This section follows a designed minibinder of 68 residues through a series of edits. Its target is the nitrogenase-associated protein of *Teredinibacter turnerae*, possibly a single domain of it.

Target sequence: MQTLVFFEKPGCISNAKQKKLLSAAGIPFTTENILEYAWDPLSLAPFFSGTPVVEWINPNAPAVKDGEIDPTQVTEHEALAMMVNSPILIRRPLIQVGNLKWAGFDLPYIAEILGVSGDYASTQGIESCSHPQKGECD

Starting binder sequence: QKYLVNVKGKNPAEKSDYILEERRKAKKKKSFSKRIRKIVANYADAIFEELAKDLTPEERKEREKLLQ

Co-folded model of the target and the binder:
Amino acid sequence: MQTLVFFEKPGCISNAKQKKLLSAAGIPFTTENILEYAWDPLSLAPFFSGTPVVEWINPNAPAVKDGEIDPTQVTEHEALAMMVNSPILIRRPLIQVGNLKWAGFDLPYIAEILGVSGDYASTQGIESCSHPQKGECD
Amino acid sequence: QKYLVNVKGKNPAEKSDYILEERRKAKKKKSFSKRIRKIVANYADAIFEELAKDLTPEERKEREKLLQ
């Protein structure tokens, strides 16, 4: 079974819940601190292939909340420049399994890739750190 | 080269033209703060520096004028 790498912000409640779901499904994983990882355009861009730029950017990042950055008005080039400079802007989690890389948490997809069976329908809605209760994911 | 990801163009000259236009657009973008304009421009400069290694002397000279 290929090992899953989970790029997280330590202390993020949604990322912590997502890791608990992986463990409950019997999926082994390692973690990386997304804020301290040595990002460059080559290492970062593959996580976003085939997705709209607005989905690449963390909507809870301070610069987005403050209006300094409007994710709907950012090009791919601009997004990579900003995310490499300020990794808090990267949508979480980033997930890597072998050569497969993507952004967001999708347990059915992970299970399919790894050939793991199980009932995980209750995991719907845990993909992002947009829980309305509080901003633990920024 | 790690900065050349998502750089559009069939060859180094076309890729250079793409990056220099992105640089020009970003520097004029009113929705960006001065800080963000600098981040994006510096990123584009780094990309052009790598691409310039594969340009002819004439192609490089023409494009370096746009950085002045």

The structures and binding outcomes below are all computed predictions; none is a measurement.

The site on the target combines helical residues, among them Pro41, Leu42, His77, Glu78, Leu80, Ala81 and Met82, with loop residues such as Asp40, Glu68, Ile69 and Gln73. It is greasy in places, yet ringed by acids. The starting binder meets it with an N-terminal loop (Lys2 to Asn6), a first helix near the target's His77, a lysine-rich loop around Lys29 to Ser33, and a second helix running from Arg35 past Tyr43. Each step below edits the working design, the best version so far, and an edit is kept only if predicted binding improves.

### Step 1: I47V

My guess is that I47V strengthens binding, so the edit is carried forward. Position 47 lies on the binder's second helix, at the margin of the interface. Ile47 only grazes the target's His77, and the smaller Val47 has no lasting contact at all. Elsewhere, the binder's Ile19 gains packing on His77, while Lys2 loses its packing on the target's Leu42. These small exchanges do not clearly explain the gain.

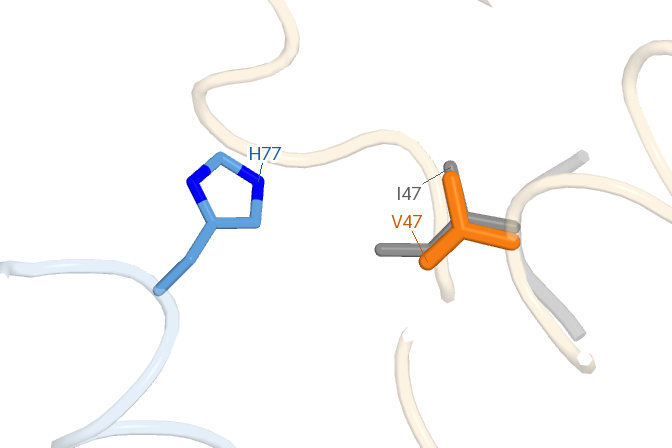
I47V on the binder's second helix, with the old side chain in gray, the new one in orange and the target's His77 in blue. Only one of the repeated predictions is pictured each time, with dashes for its possible hydrogen bonds; a bond that most other predictions lack is treated as absent in the text.

### Step 2: V7E and Y18E

For the V7E, Y18E variant, the predicted strength of binding shrinks greatly, and the working design stays as it is. Val7, in the N-terminal loop, has no steady contact with the target; Tyr18, on the first helix, lightly touches the target's His77. With both glutamates present, the model finds no placement it trusts. A likely reason is charge: the pair adds two negative charges to a binder facing a target surface rich in acids. The step does not show which edit does the harm.

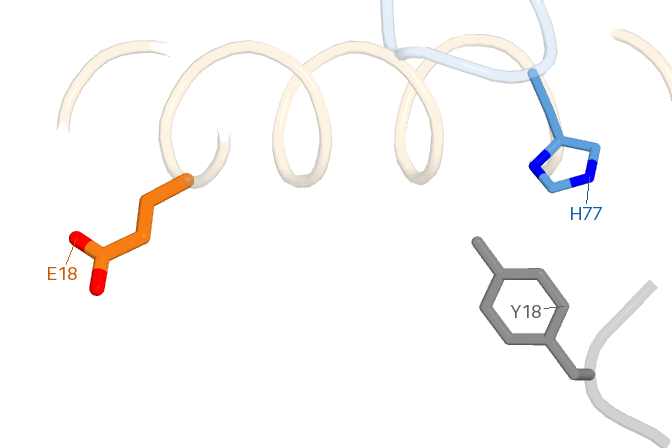
Y18E laid onto the earlier design's pose, beside the target's His77.

### Step 3: K2V

With K2V in place, predicted binding falls, and the edit is dropped. Lys2 sits near the start of the binder, where it packs on the target's Asp40 and forms a backbone-to-backbone hydrogen bond with Leu42. Val2 has no steady contact, and the binder settles into a different pose. Valine has no positive charge to offer an aspartate, which probably contributes to the loss. Since K2V is the only edit here, the result bears directly on this position.

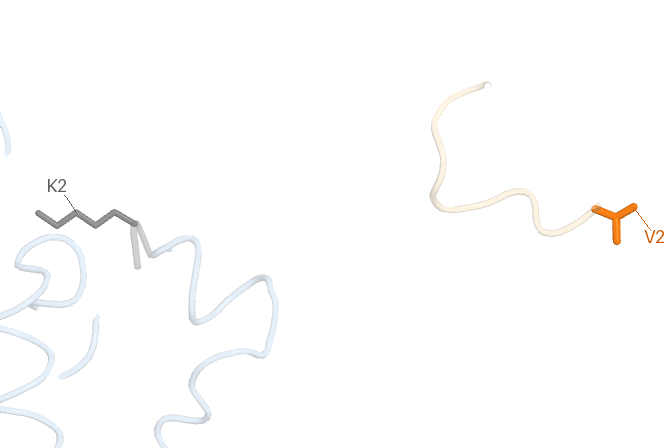
K2V, with the old binder laid onto the new pose; no target residue lies close enough to be drawn.

### Step 4: F32Y and I36V

Variant F32Y, I36V has a lower predicted affinity for the target than the working design, which remains unchanged. Phe32, in the binder's lysine-rich loop, packs on the target's Val74 and Glu78. Tyr32 keeps Glu78, adds a hydrogen bond to it and reaches Met82, but gives up Val74. On the second helix, Ile36 packs on Glu68, Ile69 and Met82, whereas Val36 holds only Glu68. The shorter valine plausibly covers less of the greasy surface, though the two edits are not separated. The binder's Val5 also loses Pro41.

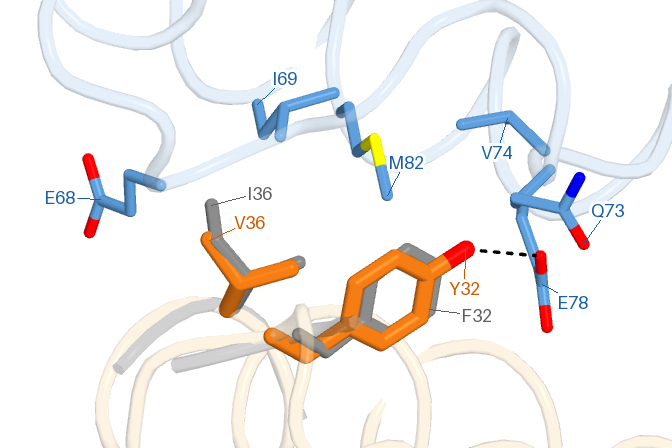
F32Y and I36V near the target's Glu68, Ile69, Gln73, Val74, Glu78 and Met82.

### Step 5: F32Y and V40T

My guess is that F32Y and V40T together weaken binding severely; neither is kept. In the working design, Phe32 packs on the target's Val74 and Glu78, and Val40, on the second helix, also packs on Glu78. The variant yields no reliable pose, so its new contacts cannot be read. Both edits add a polar hydroxyl where the binder had a purely hydrophobic side chain, which may cost some packing. F32Y also appears in the previous step, with a smaller loss, but V40T is never tested alone.

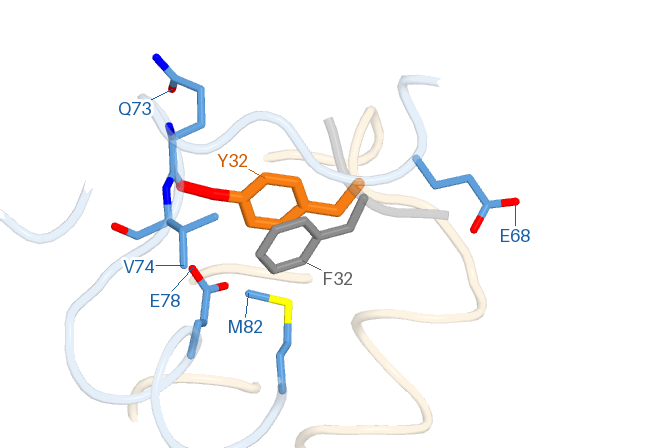
F32Y in the binder's loop, near the target's Glu68, Gln73, Val74, Glu78 and Met82.

### Step 6: Y43R

For the Y43R variant, the strength of binding is expected to shrink by a large margin, and Tyr43 stays. This residue lies on the face of the second helix that meets the target, packing on Pro41, His77 and Ala81. With arginine there, the model no longer places the binder with confidence. Arginine brings charge but no aromatic ring, a poor exchange, it seems, against a proline, a histidine and an alanine. As a single edit, this is clear computed evidence that position 43 matters.

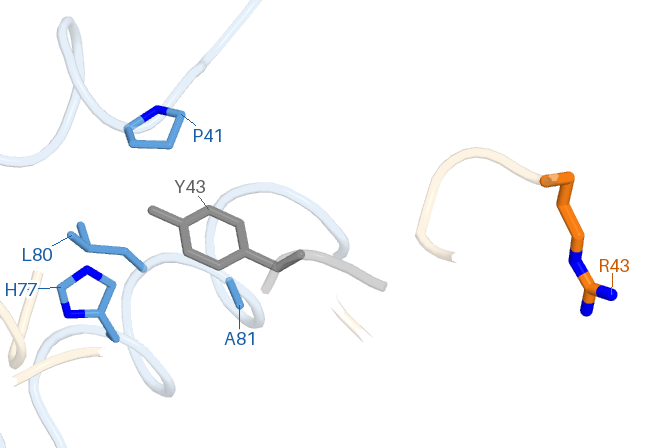
Y43R laid onto the earlier design's pose, near the target's Pro41, His77, Leu80 and Ala81.

### Step 7: I19N and Y43L

With I19N and Y43L in place, predicted binding falls far, and the working design is retained. Ile19, on the first helix, packs on the target's His77; Tyr43 shares that histidine and also covers Pro41 and Ala81. No dependable pose emerges for the variant. Asn19 is more polar than isoleucine, and Leu43 is hydrophobic but not aromatic, so both edits may loosen the packing around His77. Their separate costs remain unknown.

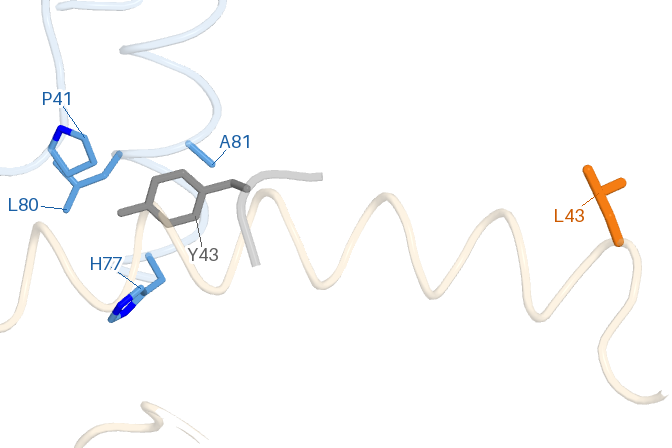
Y43L laid onto the earlier design's pose, near the target's Pro41, His77, Leu80 and Ala81.

### Step 8: N6G and F32K

Variant N6G, F32K shows a much lower predicted affinity than the working design and is set aside. Asn6, in the N-terminal loop, makes only light contact with the target's Ala45, Glu76 and Leu80. Phe32 packs on Val74 and Glu78. The model gives no trustworthy pose for the pair. Glycine removes a side chain altogether, and lysine replaces an aromatic ring with a flexible charged chain; either could contribute. A positive charge near Glu78 is evidently not enough to rescue this combination.

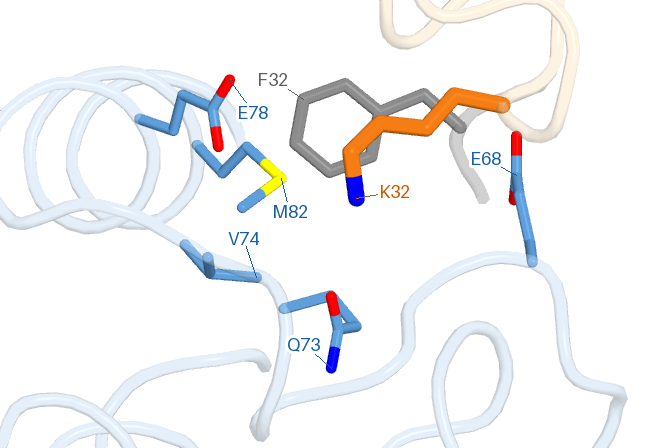
F32K in the binder's loop, near the target's Glu68, Gln73, Val74, Glu78 and Met82.

### Step 9: I19Q and E22T

My guess is that I19Q and E22T weaken binding strongly, and the working design does not change. Both positions are on the first helix. Ile19 packs on the target's His77, and Glu22 hydrogen-bonds to Thr75. The variant has no confident placement, so the fate of these contacts is unknown. Glutamine is more polar than isoleucine, and threonine is shorter than glutamate, which may undo both contacts. The step cannot apportion the loss.

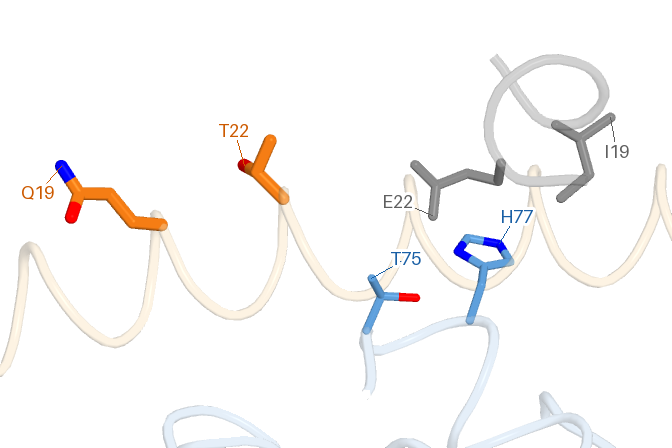
I19Q and E22T laid onto the earlier design's pose, near the target's Thr75 and His77.

### Step 10: V5Y and K15R

For the V5Y, K15R variant, the predicted strength of binding grows, and both edits enter the working design. Val5, in the N-terminal loop, packs on the target's Pro41 and Leu42. Tyr5 keeps Leu42, adds Leu80 and hydrogen-bonds to His77. Position 15, on the first helix, has no steady contact before or after. Tyrosine's larger, partly polar side chain suits this mixed surface, a plausible source of the gain, although V5Y is not tested alone.

The pose also shifts. The binder's Tyr3 reaches Pro46, Leu4 packs on Glu76 and Lys8 forms a salt bridge with Glu76, while Lys2 leaves Asp40 and Ser33 loses Glu68.

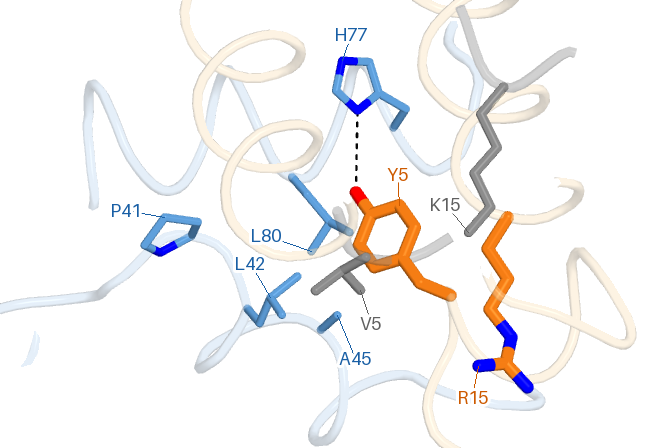
V5Y and K15R, with the target's Pro41, Leu42, Ala45, His77 and Leu80.

### Step 11: K8E and A44S

With K8E and A44S in place, binding is predicted to fall sharply; neither edit is adopted. Lys8, in the N-terminal loop, now forms a salt bridge with the target's Glu76. Ala44, on the second helix, barely meets His77. The variant gives no reliable pose. Glu8 would set a negative charge opposite Glu76 in place of an attractive pair, a likely reason for the loss, but the share owed to A44S is not known.

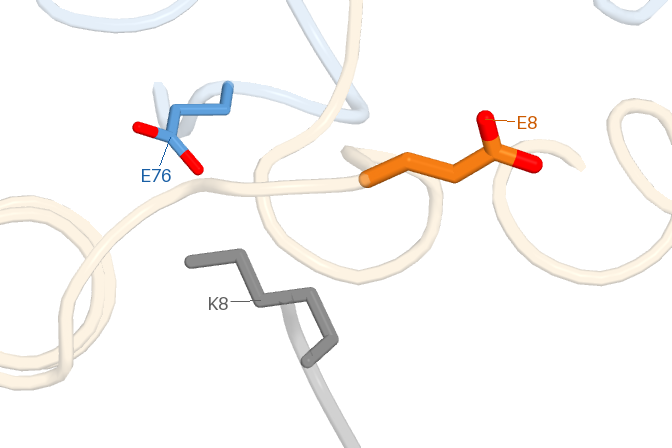
K8E laid onto the earlier design's pose, beside the target's Glu76.

### Step 12: F32R and A44F

Variant F32R, A44F has a higher predicted affinity than the working design and replaces it. Phe32 packs on the target's Val74, Glu78 and Met82. Arg32 exchanges that packing for a salt bridge with Glu78 and a hydrogen bond to the backbone of Gln73. On the second helix, Ala44 scarcely touches His77, whereas Phe44 packs on it. Arginine's charge suits the glutamate and phenylalanine's ring suits the histidine, so both edits look favorable, but they are credited only as a pair.

The pose moves again. Lys2 regains Asp40 and its backbone bond with Leu42, and Tyr3 returns from Pro46 to Pro41. Leu4 loses Glu76, and Tyr5 loses Leu42.

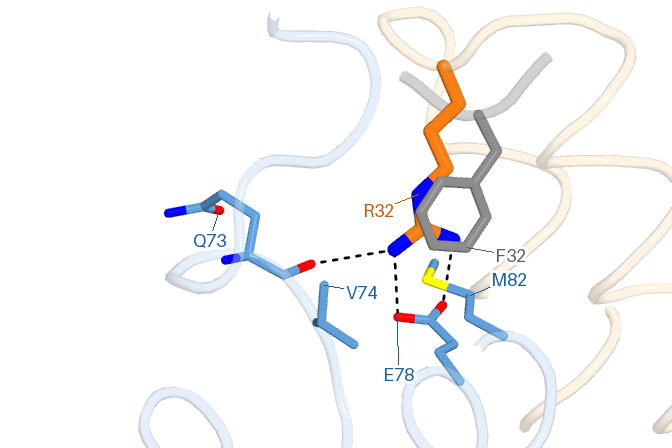
F32R in the binder's loop, near the target's Gln73, Val74, Glu78 and Met82.

### Step 13: I36F and F44Y

My guess is that I36F and F44Y weaken binding, so the working design stands. Ile36, on the second helix, packs on the target's Glu68 and Ile69; Phe36 turns to Glu78 and Met82 instead. Tyr44 still packs on His77, just as Phe44 does. The bulkier Phe36 may fit poorly beside Ile69. At the N-terminus, Lys2 gives up Asp40 and its backbone bond with Leu42, though it now packs on Leu42, and Tyr3 trades Pro41 for Ala45 and Pro46.

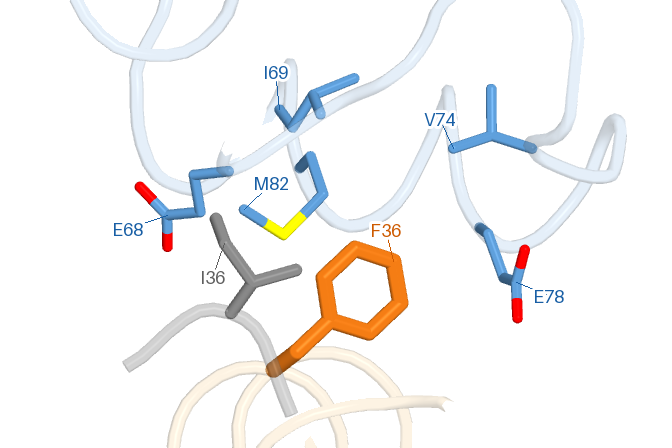
I36F on the binder's second helix, near the target's Glu68, Ile69, Val74, Glu78 and Met82.

### Step 14: K29Y and Y43V

For the K29Y, Y43V variant, the strength of binding shrinks markedly by prediction, and the working design is kept. Lys29, in the lysine-rich loop, forms a salt bridge with the target's Glu78 and a hydrogen bond to the backbone of Gln73. Tyr43 packs on Pro41, His77 and Ala81 and now also hydrogen-bonds to His77. The variant has no confident pose. Tyr29 lacks lysine's positive charge, and Val43 has neither a ring nor a hydroxyl, so losses at both positions are plausible.

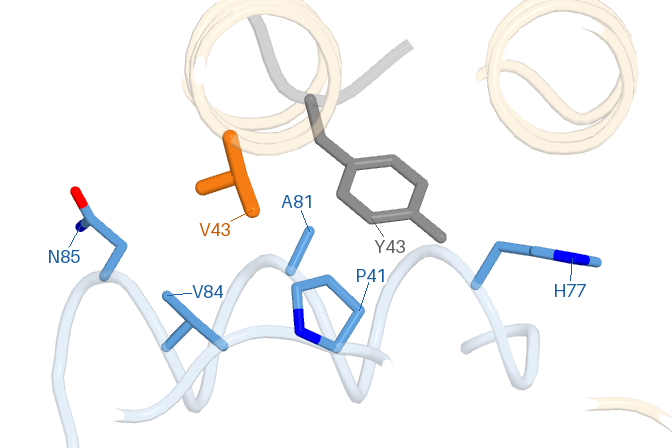
Y43V on the binder's second helix, near the target's Pro41, His77, Ala81, Val84 and Asn85.

### Step 15: K2R and K29R

With K2R and K29R in place, binding is expected to fall, and both lysines remain. Arg2 retains the packing on the target's Asp40 and the backbone bond with Leu42. Arg29 retains its packing and salt bridge with Glu78 but loses the hydrogen bond to the backbone of Gln73. That missing bond may explain part of the loss, even though positive charge is preserved at both positions. The binder's Ile36 gains Met82, which does not make up the difference.

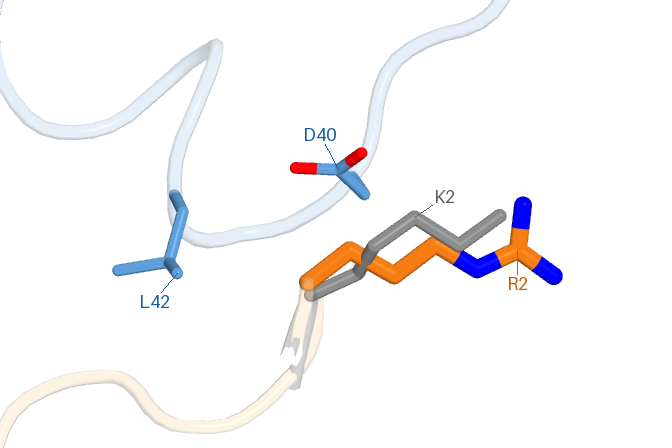
K2R near the start of the binder, with the target's Asp40 and Leu42.

### Step 16: R32K and R35G

Variant R32K, R35G has a far lower predicted affinity than the working design, which is left as it was. Arg32 holds the target's Glu78 by a salt bridge and the backbone of Gln73 by a hydrogen bond; Lys32 only brushes Gln73. At the start of the second helix, Arg35 forms a salt bridge with Glu68, and Gly35 makes no steady contact. Two links to target acids therefore disappear together, a probable cause of the loss. New packing on His77 by the binder's Tyr5 and Glu22 does not compensate.

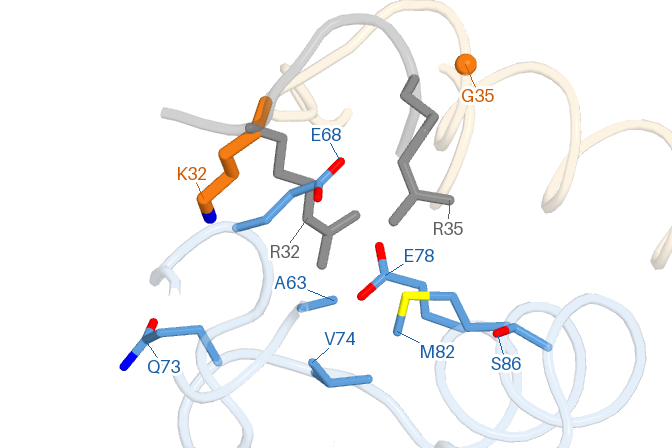
R32K and R35G, near the target's Ala63, Glu68, Gln73, Val74, Glu78, Met82 and Ser86.

### The resulting design

The best design overall is the one reached at step 12. It carries I47V, V5Y, K15R, F32R and A44F, and its predicted binding is far better than that of the starting binder.

Final binder sequence: QKYLYNVKGKNPAERSDYILEERRKAKKKKSRSKRIRKIVANYFDAVFEELAKDLTPEERKEREKLLQ

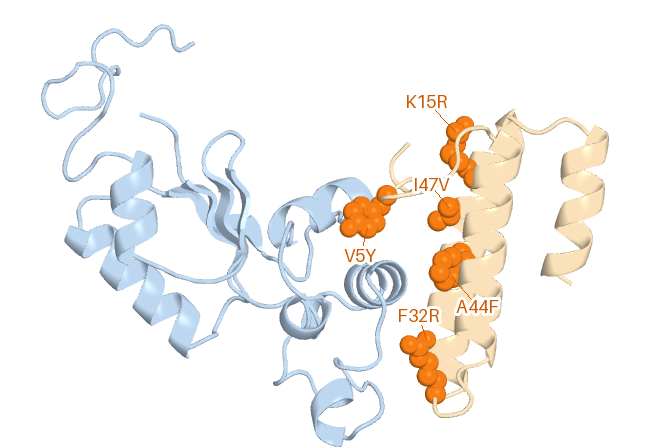
The whole final complex, with the target in pale blue, the binder in pale orange and the side chains that differ from the start shown as orange spheres.

### What this target wants from a binder

The predictions favor a binder that answers the target's acids with positive charge and covers its greasy, histidine-bearing helices with aromatic and hydrophobic side chains.

In the lysine-rich loop, Lys29 and Arg32 both pair with the target's Glu78 and reach the backbone of Gln73, and Arg35 pairs with Glu68. Charge alone is not sufficient: arginine at 29 and lysine at 32 both appear in weaker variants, though always beside another edit. At the N-terminus, Lys2 is worth keeping near Asp40, since valine alone weakens predicted binding there.

On the second helix, Tyr43 is the clearest anchor, packing on Pro41, His77 and Ala81. Arginine alone fails there, and leucine and valine fail in company. Phe44 adds an aromatic contact with His77, and Ile36 seems to suit Glu68 and Ile69 better than valine or phenylalanine, although neither was tried alone. Tyr5 probably helps through Leu80 and nearby polar groups, with the same reservation.

The predictions advise against new acids on the binder's target-facing side, as in V7E with Y18E or K8E with A44S, and against polar replacements for Ile19. Most of these warnings come from paired edits, so single-edit tests would be the natural way to sharpen them.